The target is [ribosomal protein bS18]-alanine N-acetyltransferase from an Acidobacteriota bacterium.

Target sequence: MVANVERASLRRDIDGLVELETLSFQRPWSRQMLIDELSKVSVSEAFVVRINQDSLVGYCSWRLIEGELYLNNLAIHPEHRRQGLARLLLMHLTQDATSRGVRSIMLEVRSSNAAALKLYWRMGFKRVGMRPDYYTNPVEDAVLLSKSLAQNC

Starting nanobody, numbered sequentially: QVQLVESGGGSVQAGGSLRLSCAASGNPLIDLTIGWFRQAPGKEREGVAALNAENGYTYYADSVKGRFTVSLDNAKNTVYLQMNSLKPEDTALYYCAARYGRGNVGLYLSGFYNYWGQGTQVTVSA

Here is the predicted structure of the unmutated complex.
């Protein structure tokens, strides 16, 4: 199995992205919402991860605003979880952001999501705050995390 | 396509109230986050308030907290901005903006919003 990370291509990836949304979220974005976000929002970007040059098995999306990167989504196909694909996506995102002079990556995560918190901690994210009762179904706090990006020297 | 139409602007004396409406079409409100922005002449556009209709989370700028309230009516697919205790400093062109809901990152940042209304003027006289 060969895993490759690359920028999302709507022509190639839209069907896979719709599938990942359906598998990952109780209220998935529609096909048109995904198209609009990735084609009509100039600050919105995404990477996908494929196996064997073909099967889309994960993605992450973000917005880049005034030197700050805000990670919106990170989803891995359920059958491919726990294989380092989330780490691979984050490594590519971090490398891309650093090369572009981005100063930080910001994200929010459920306080109960121990696996994601551990991953982000290992990737150099630090807790910078908490938002009480931020999520619903169930109601839960968000942990706010930030990774400062060093100048590439 | 999401389309937004603001209404309810006008002139009031300081201390008065106005209620702005943002009617959305093209998507159910529950799929959207609605932000209210304002721009006074010669100033940058600033985020005033926001509502994530999926989860009910609200944001208010410090300058309006306690005076402005966002609410929604799903049947009319409309978000409201109730503006009380208005001050001359609240004079501005008010815009509603929308994005697809998921998470609450960047609620006050105009770059997080995909769709914009044409604006409605609010003028507060001393």

Nothing here was measured: all structures and effects on binding are computed predictions.

The first candidate combines Y100→R, R102→K and L109→M in the binder's CDR3. Y100 lies against target W29 and M33 and hydrogen-bonds to D36. R102 forms a salt bridge with target E21, rests against F25 and W29, and hydrogen-bonds to N73 and the R27 backbone. L109 touches target Y70. In terms of predicted binding, the trio is a large step backward, and the starting sequence remains the working design. No reliable pose emerges. Lysine cannot reproduce arginine's spread of hydrogen bonds, which may matter, but no single swap can be blamed.

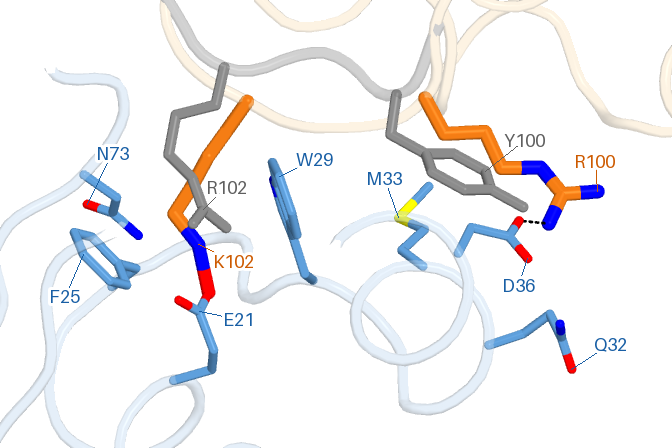
R102→K and Y100→R near target E21, F25, W29, M33 and D36, with old side chains gray, new ones orange and target residues blue. Throughout, dashed lines are the polar contacts of just the one model drawn; only those that persist from model to model count as bonds in the text.

Next comes Y57→W in CDR2, where the tyrosine only grazes target R131 and Y134. If this swap goes ahead, the working design is predicted to be outperformed, so W57 is carried forward. Tryptophan settles against both residues, probably because its larger ring spans a gap that tyrosine leaves. Binder N104 also rearranges its hydrogen bonds, reaching target R131.

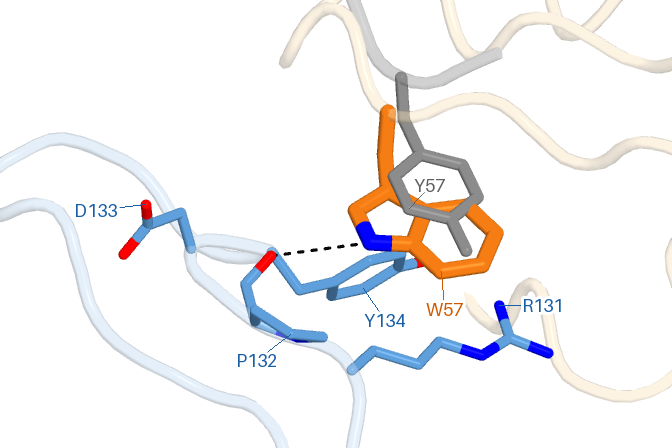
Y57→W beside target R131, P132 and Y134.

V105→K replaces a CDR3 valine that nestles among target Y70, M106, L107 and E108, with a backbone hydrogen bond to E108. For the binder carrying it, modelled association is disfavored relative to the working design, and valine stays. The complex has no dependable pose. Although E108 offers an opposite charge, the surroundings are largely hydrophobic, and burying lysine there is probably costly.

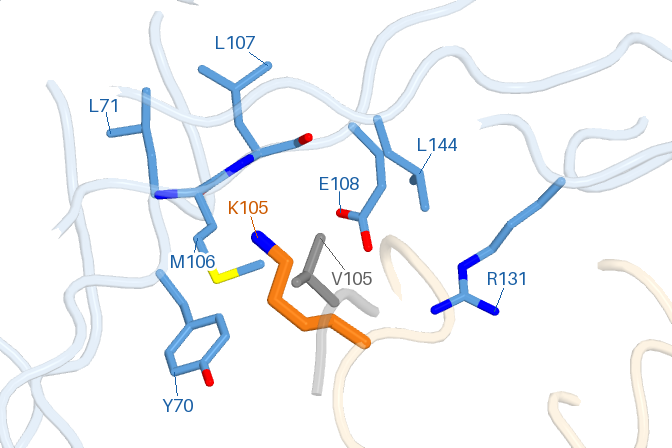
V105→K among target Y70, M106, L107 and E108.

In CDR3, N114→Y changes a residue that touches target V41 and hydrogen-bonds to R63. The result is a predicted loss of affinity, and the swap is dropped. Tyrosine keeps the V41 contact but hydrogen-bonds to target E37 instead of R63, while binder N104 loses its bond to target R131. The bulkier side chain may nudge the loop out of its preferred position.

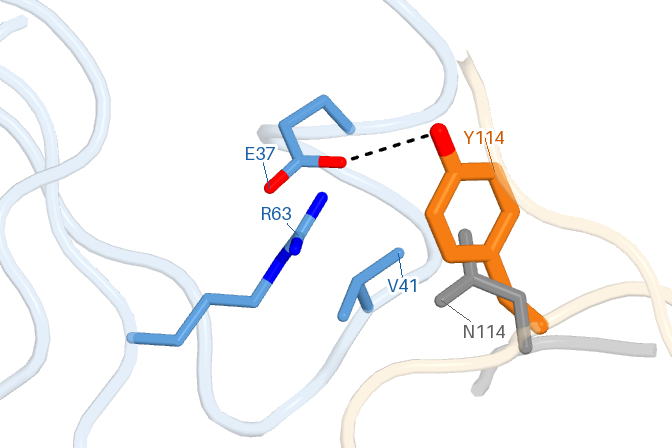
N114→Y near target E37, V41 and R63.

V105→F returns to the valine beside target Y70, M106, L107 and E108. With this swap, the binder likely ranks alongside the working design, which keeps valine. Phenylalanine touches the same residues and reaches target L144, but lacks the backbone bond to E108. Taken with the lysine result, this suggests that hydrophobic character matters more here than size.

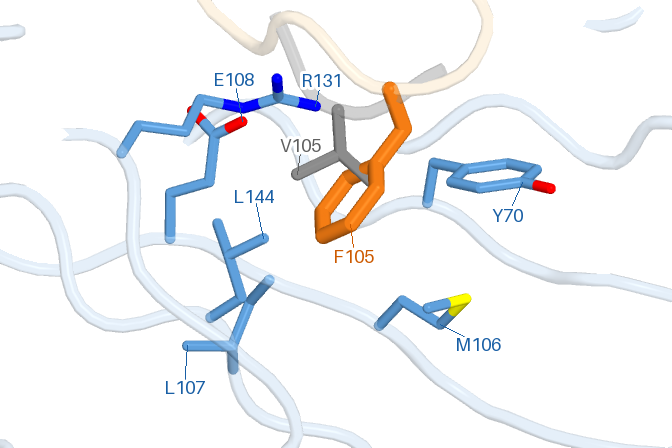
V105→F among target Y70, M106, L107, E108 and L144.

G103→V adds a side chain where CDR3 just brushes target N72 and E108. Against the working design, this variant ties on predicted affinity and is not kept. Valine makes contact with N72, so there is room, but a small nonpolar group apparently gains little beside these polar residues.

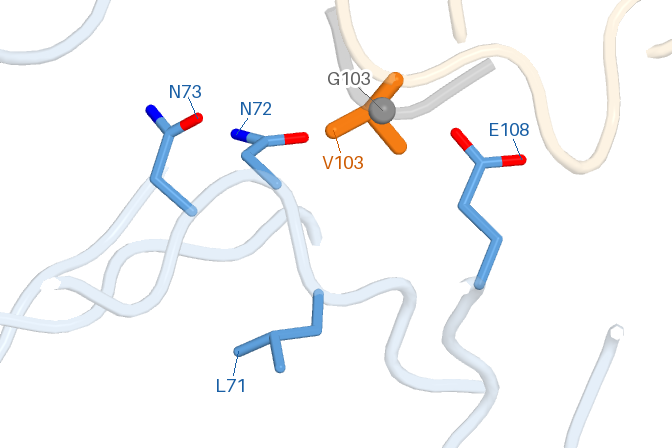
G103→V near target N72 and E108.

The following candidate joins D31→Y in CDR1 with G103→R and G106→V in CDR3. D31 forms a salt bridge with target R27 and touches M33. G103 skims target N72 and E108, and G106 skims Y70 and R131. In terms of computed binding, the combination is an improvement, and all three swaps enter the working design. Y31 gives up the salt bridge to lie against target R27, W29 and M33, R103 extends along N72 and E108, and V106 meets Y70. Binder R99 also gains a salt bridge with target E37. Fuller surface coverage may explain the gain, but the credit cannot be divided.

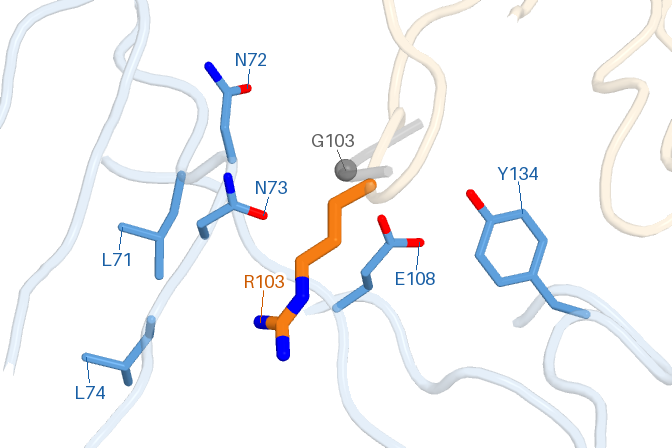
G103→R, one of the three swaps, near target L71, N72 and E108.

F112→E alters a CDR3 residue whose ring rests on target I65 and Y70 and whose backbone hydrogen-bonds to R63. If it goes ahead, the working design is expected to be the better binder, so phenylalanine stays. Glutamate preserves the backbone bond and the I65 contact but loses Y70, and forms no salt bridge with R63. A charged group seems a poor cover for this nonpolar patch.

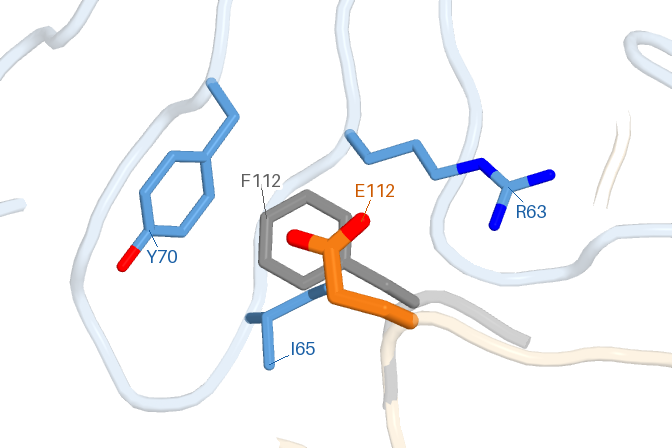
F112→E beside target R63, I65 and Y70.

W57→L revisits the CDR2 tryptophan, now lying against target R131, P132 and Y134. For the binder carrying leucine, predicted association is on par with the working design, and W57 is retained. Leucine loses P132 but holds R131 and Y134. Since the original tyrosine hardly engaged them, a close nonpolar fit may count for more than ring size or aromaticity.

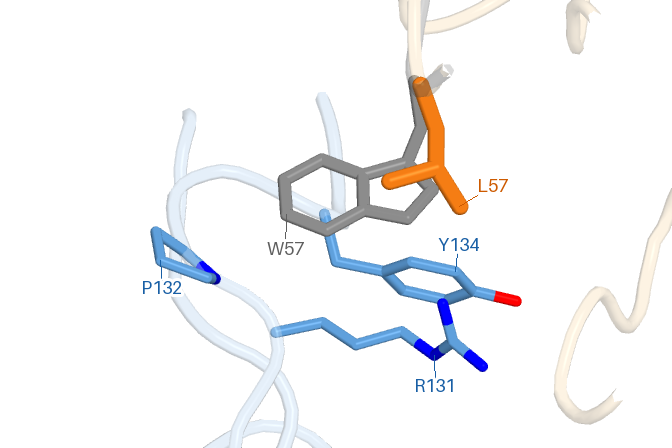
W57→L beside target R131, P132 and Y134.

Another candidate brings together N55→Y, V105→K and F112→E. In CDR2, N55 touches target Y134 and hydrogen-bonds to its backbone. V105 sits against target M106, L107 and E108 with a backbone bond to R131, and F112 covers I65 and Y70 with a backbone bond to R63. The prediction is a large loss of affinity, and the set is discarded. No trustworthy pose is found. Both charged swaps were already unfavorable alone and could account for this, leaving the effect of Y55 unresolved.

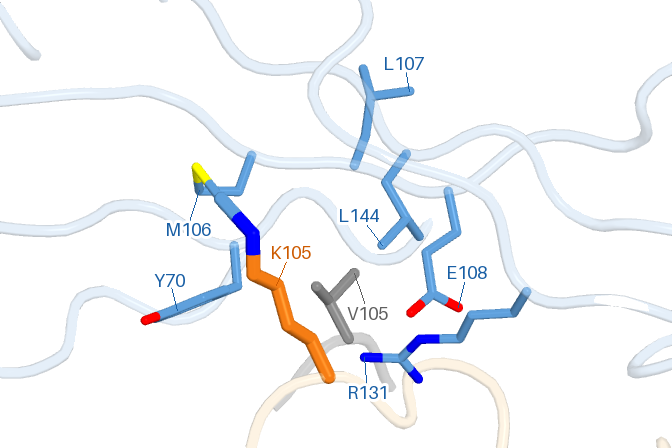
V105→K, one of the three swaps, among target Y70, M106, L107 and E108.

R99→G removes a CDR3 side chain that forms a salt bridge with target E37 and hydrogen-bonds to N72, while sitting close to the like-charged R63. With glycine, the binder likely ranks below the working design, so arginine stays. G99 makes no lasting target contact, and binder Y31 and Y100 lose touch with target W29 and D36, respectively. Arginine's favorable interactions apparently outweigh any repulsion, and glycine may also loosen the loop.

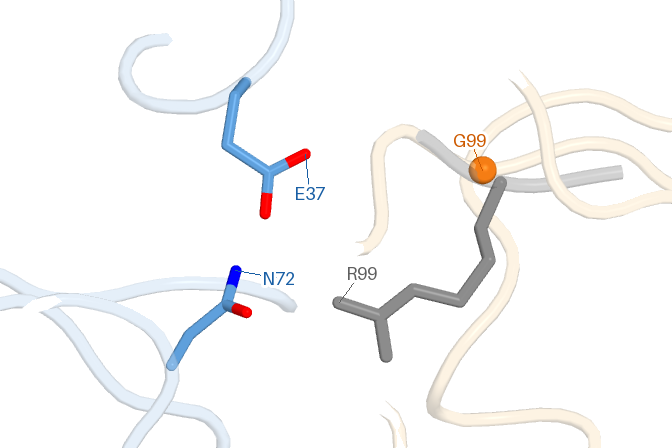
R99→G near target E37 and N72.

N55→Y now appears alone, replacing the asparagine that touches target Y134 and bonds to its backbone. Against the working design, this variant wins on predicted affinity and is carried forward. Tyrosine forgoes the hydrogen bond but spreads across target Y134, Y135 and T136, and binder V105 regains its backbone bond to target E108. Broader contact with this aromatic loop is the likely benefit, one that the earlier combination concealed.

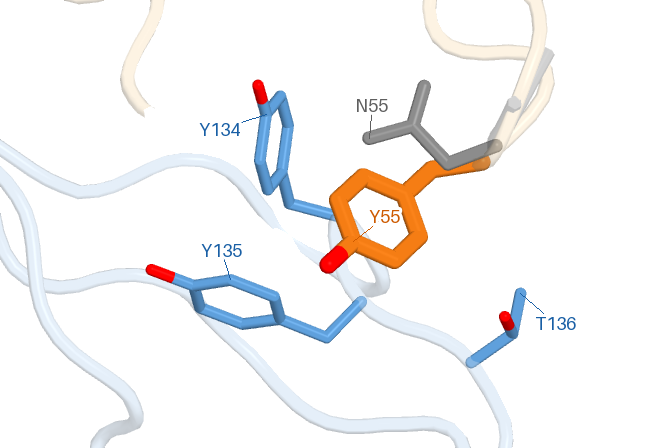
N55→Y against target Y134, Y135 and T136.

F112→E is then tried with Y55 in place, again replacing the ring that covers target I65 and Y70. In terms of predicted binding, it is a large step backward and is set aside. As before, glutamate keeps I65 and the backbone bond to R63 but loses Y70. This time binder V105 also parts from target Y70, and R103 from L71, suggesting that the phenylalanine helps seat the rest of CDR3.

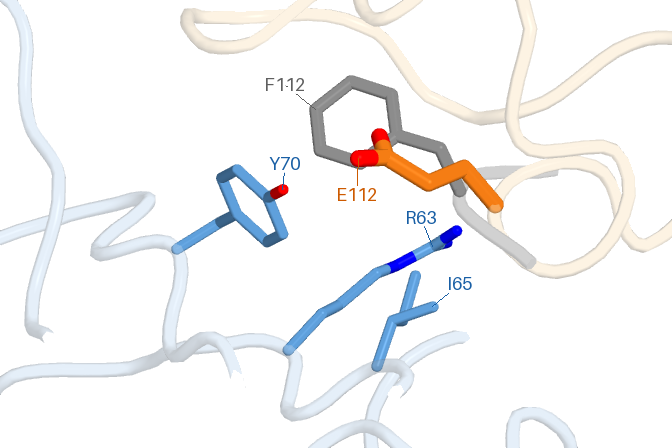
F112→E in the Y55 background, beside target R63, I65 and Y70.

L107→M changes a binder CDR3 residue with no persistent target contact. If it goes ahead, the working design is predicted to be matched, and leucine is kept. Methionine finds no stable partner either. A few contacts shift elsewhere, but a conservative swap at an unengaged position probably has little to offer.

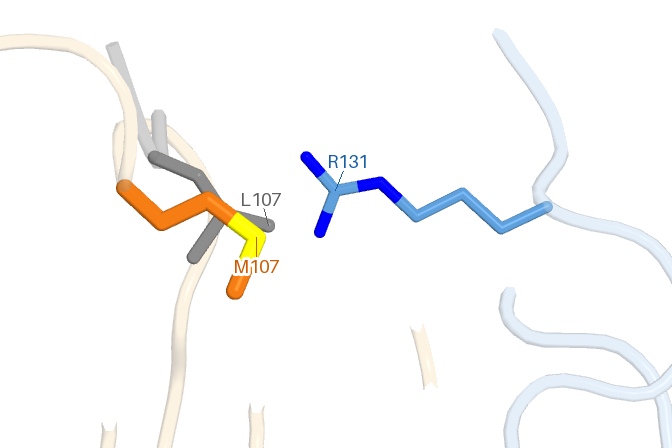
L107→M, with target R131 nearby.

G101→A adds a methyl group at a CDR3 position that currently has no sustained contact with the target. For the binder carrying it, modelled association is favored over the working design, and the swap is adopted. Alanine only brushes target W29 and N72, so its own contacts hardly explain the gain. It may instead steady the loop, as neighboring R102 gains a backbone hydrogen bond to target N72.

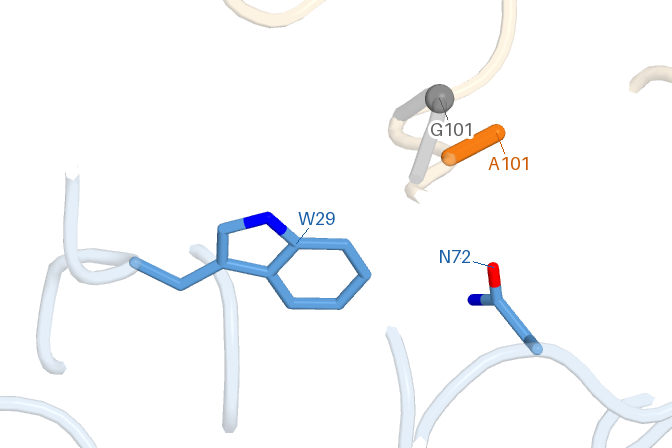
G101→A near target W29 and N72.

The best design overall carries D31→Y, N55→Y, Y57→W, G101→A, G103→R and G106→V. It is predicted to bind far better than the starting nanobody, with a confidently modelled interface.

Final sequence: QVQLVESGGGSVQAGGSLRLSCAASGNPLIYLTIGWFRQAPGKEREGVAALNAEYGWTYYADSVKGRFTVSLDNAKNTVYLQMNSLKPEDTALYYCAARYARRNVVLYLSGFYNYWGQGTQVTVSA

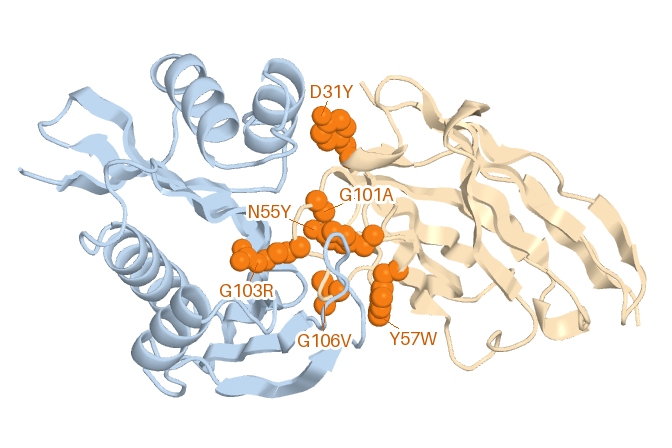
The final complex, with the target pale blue, the binder pale orange and side chains that differ from the start as orange spheres.

For this target, the predictions favor a CDR3 that combines polar anchors with hydrophobic cover. Binder R99 pairs with target E37, R102 with E21, and R103 hydrogen-bonds to Y120 and the N72 and E108 backbones. Y100 and Y31 cover target W29 and M33. Of these residues, only R99 is tested alone. Alanine is preferred to glycine at binder position 101, and asparagine to tyrosine at 114, beside target R63. In CDR2, the models favor tyrosine at 55 and tryptophan or leucine at 57, against the target's R131–T136 loop.

Near target Y70, the predictions favor valine or phenylalanine at binder position 105 and phenylalanine at 112. They argue against stripping away R99, and against lysine at 105 or glutamate at 112, even though the target presents an opposite charge close to each.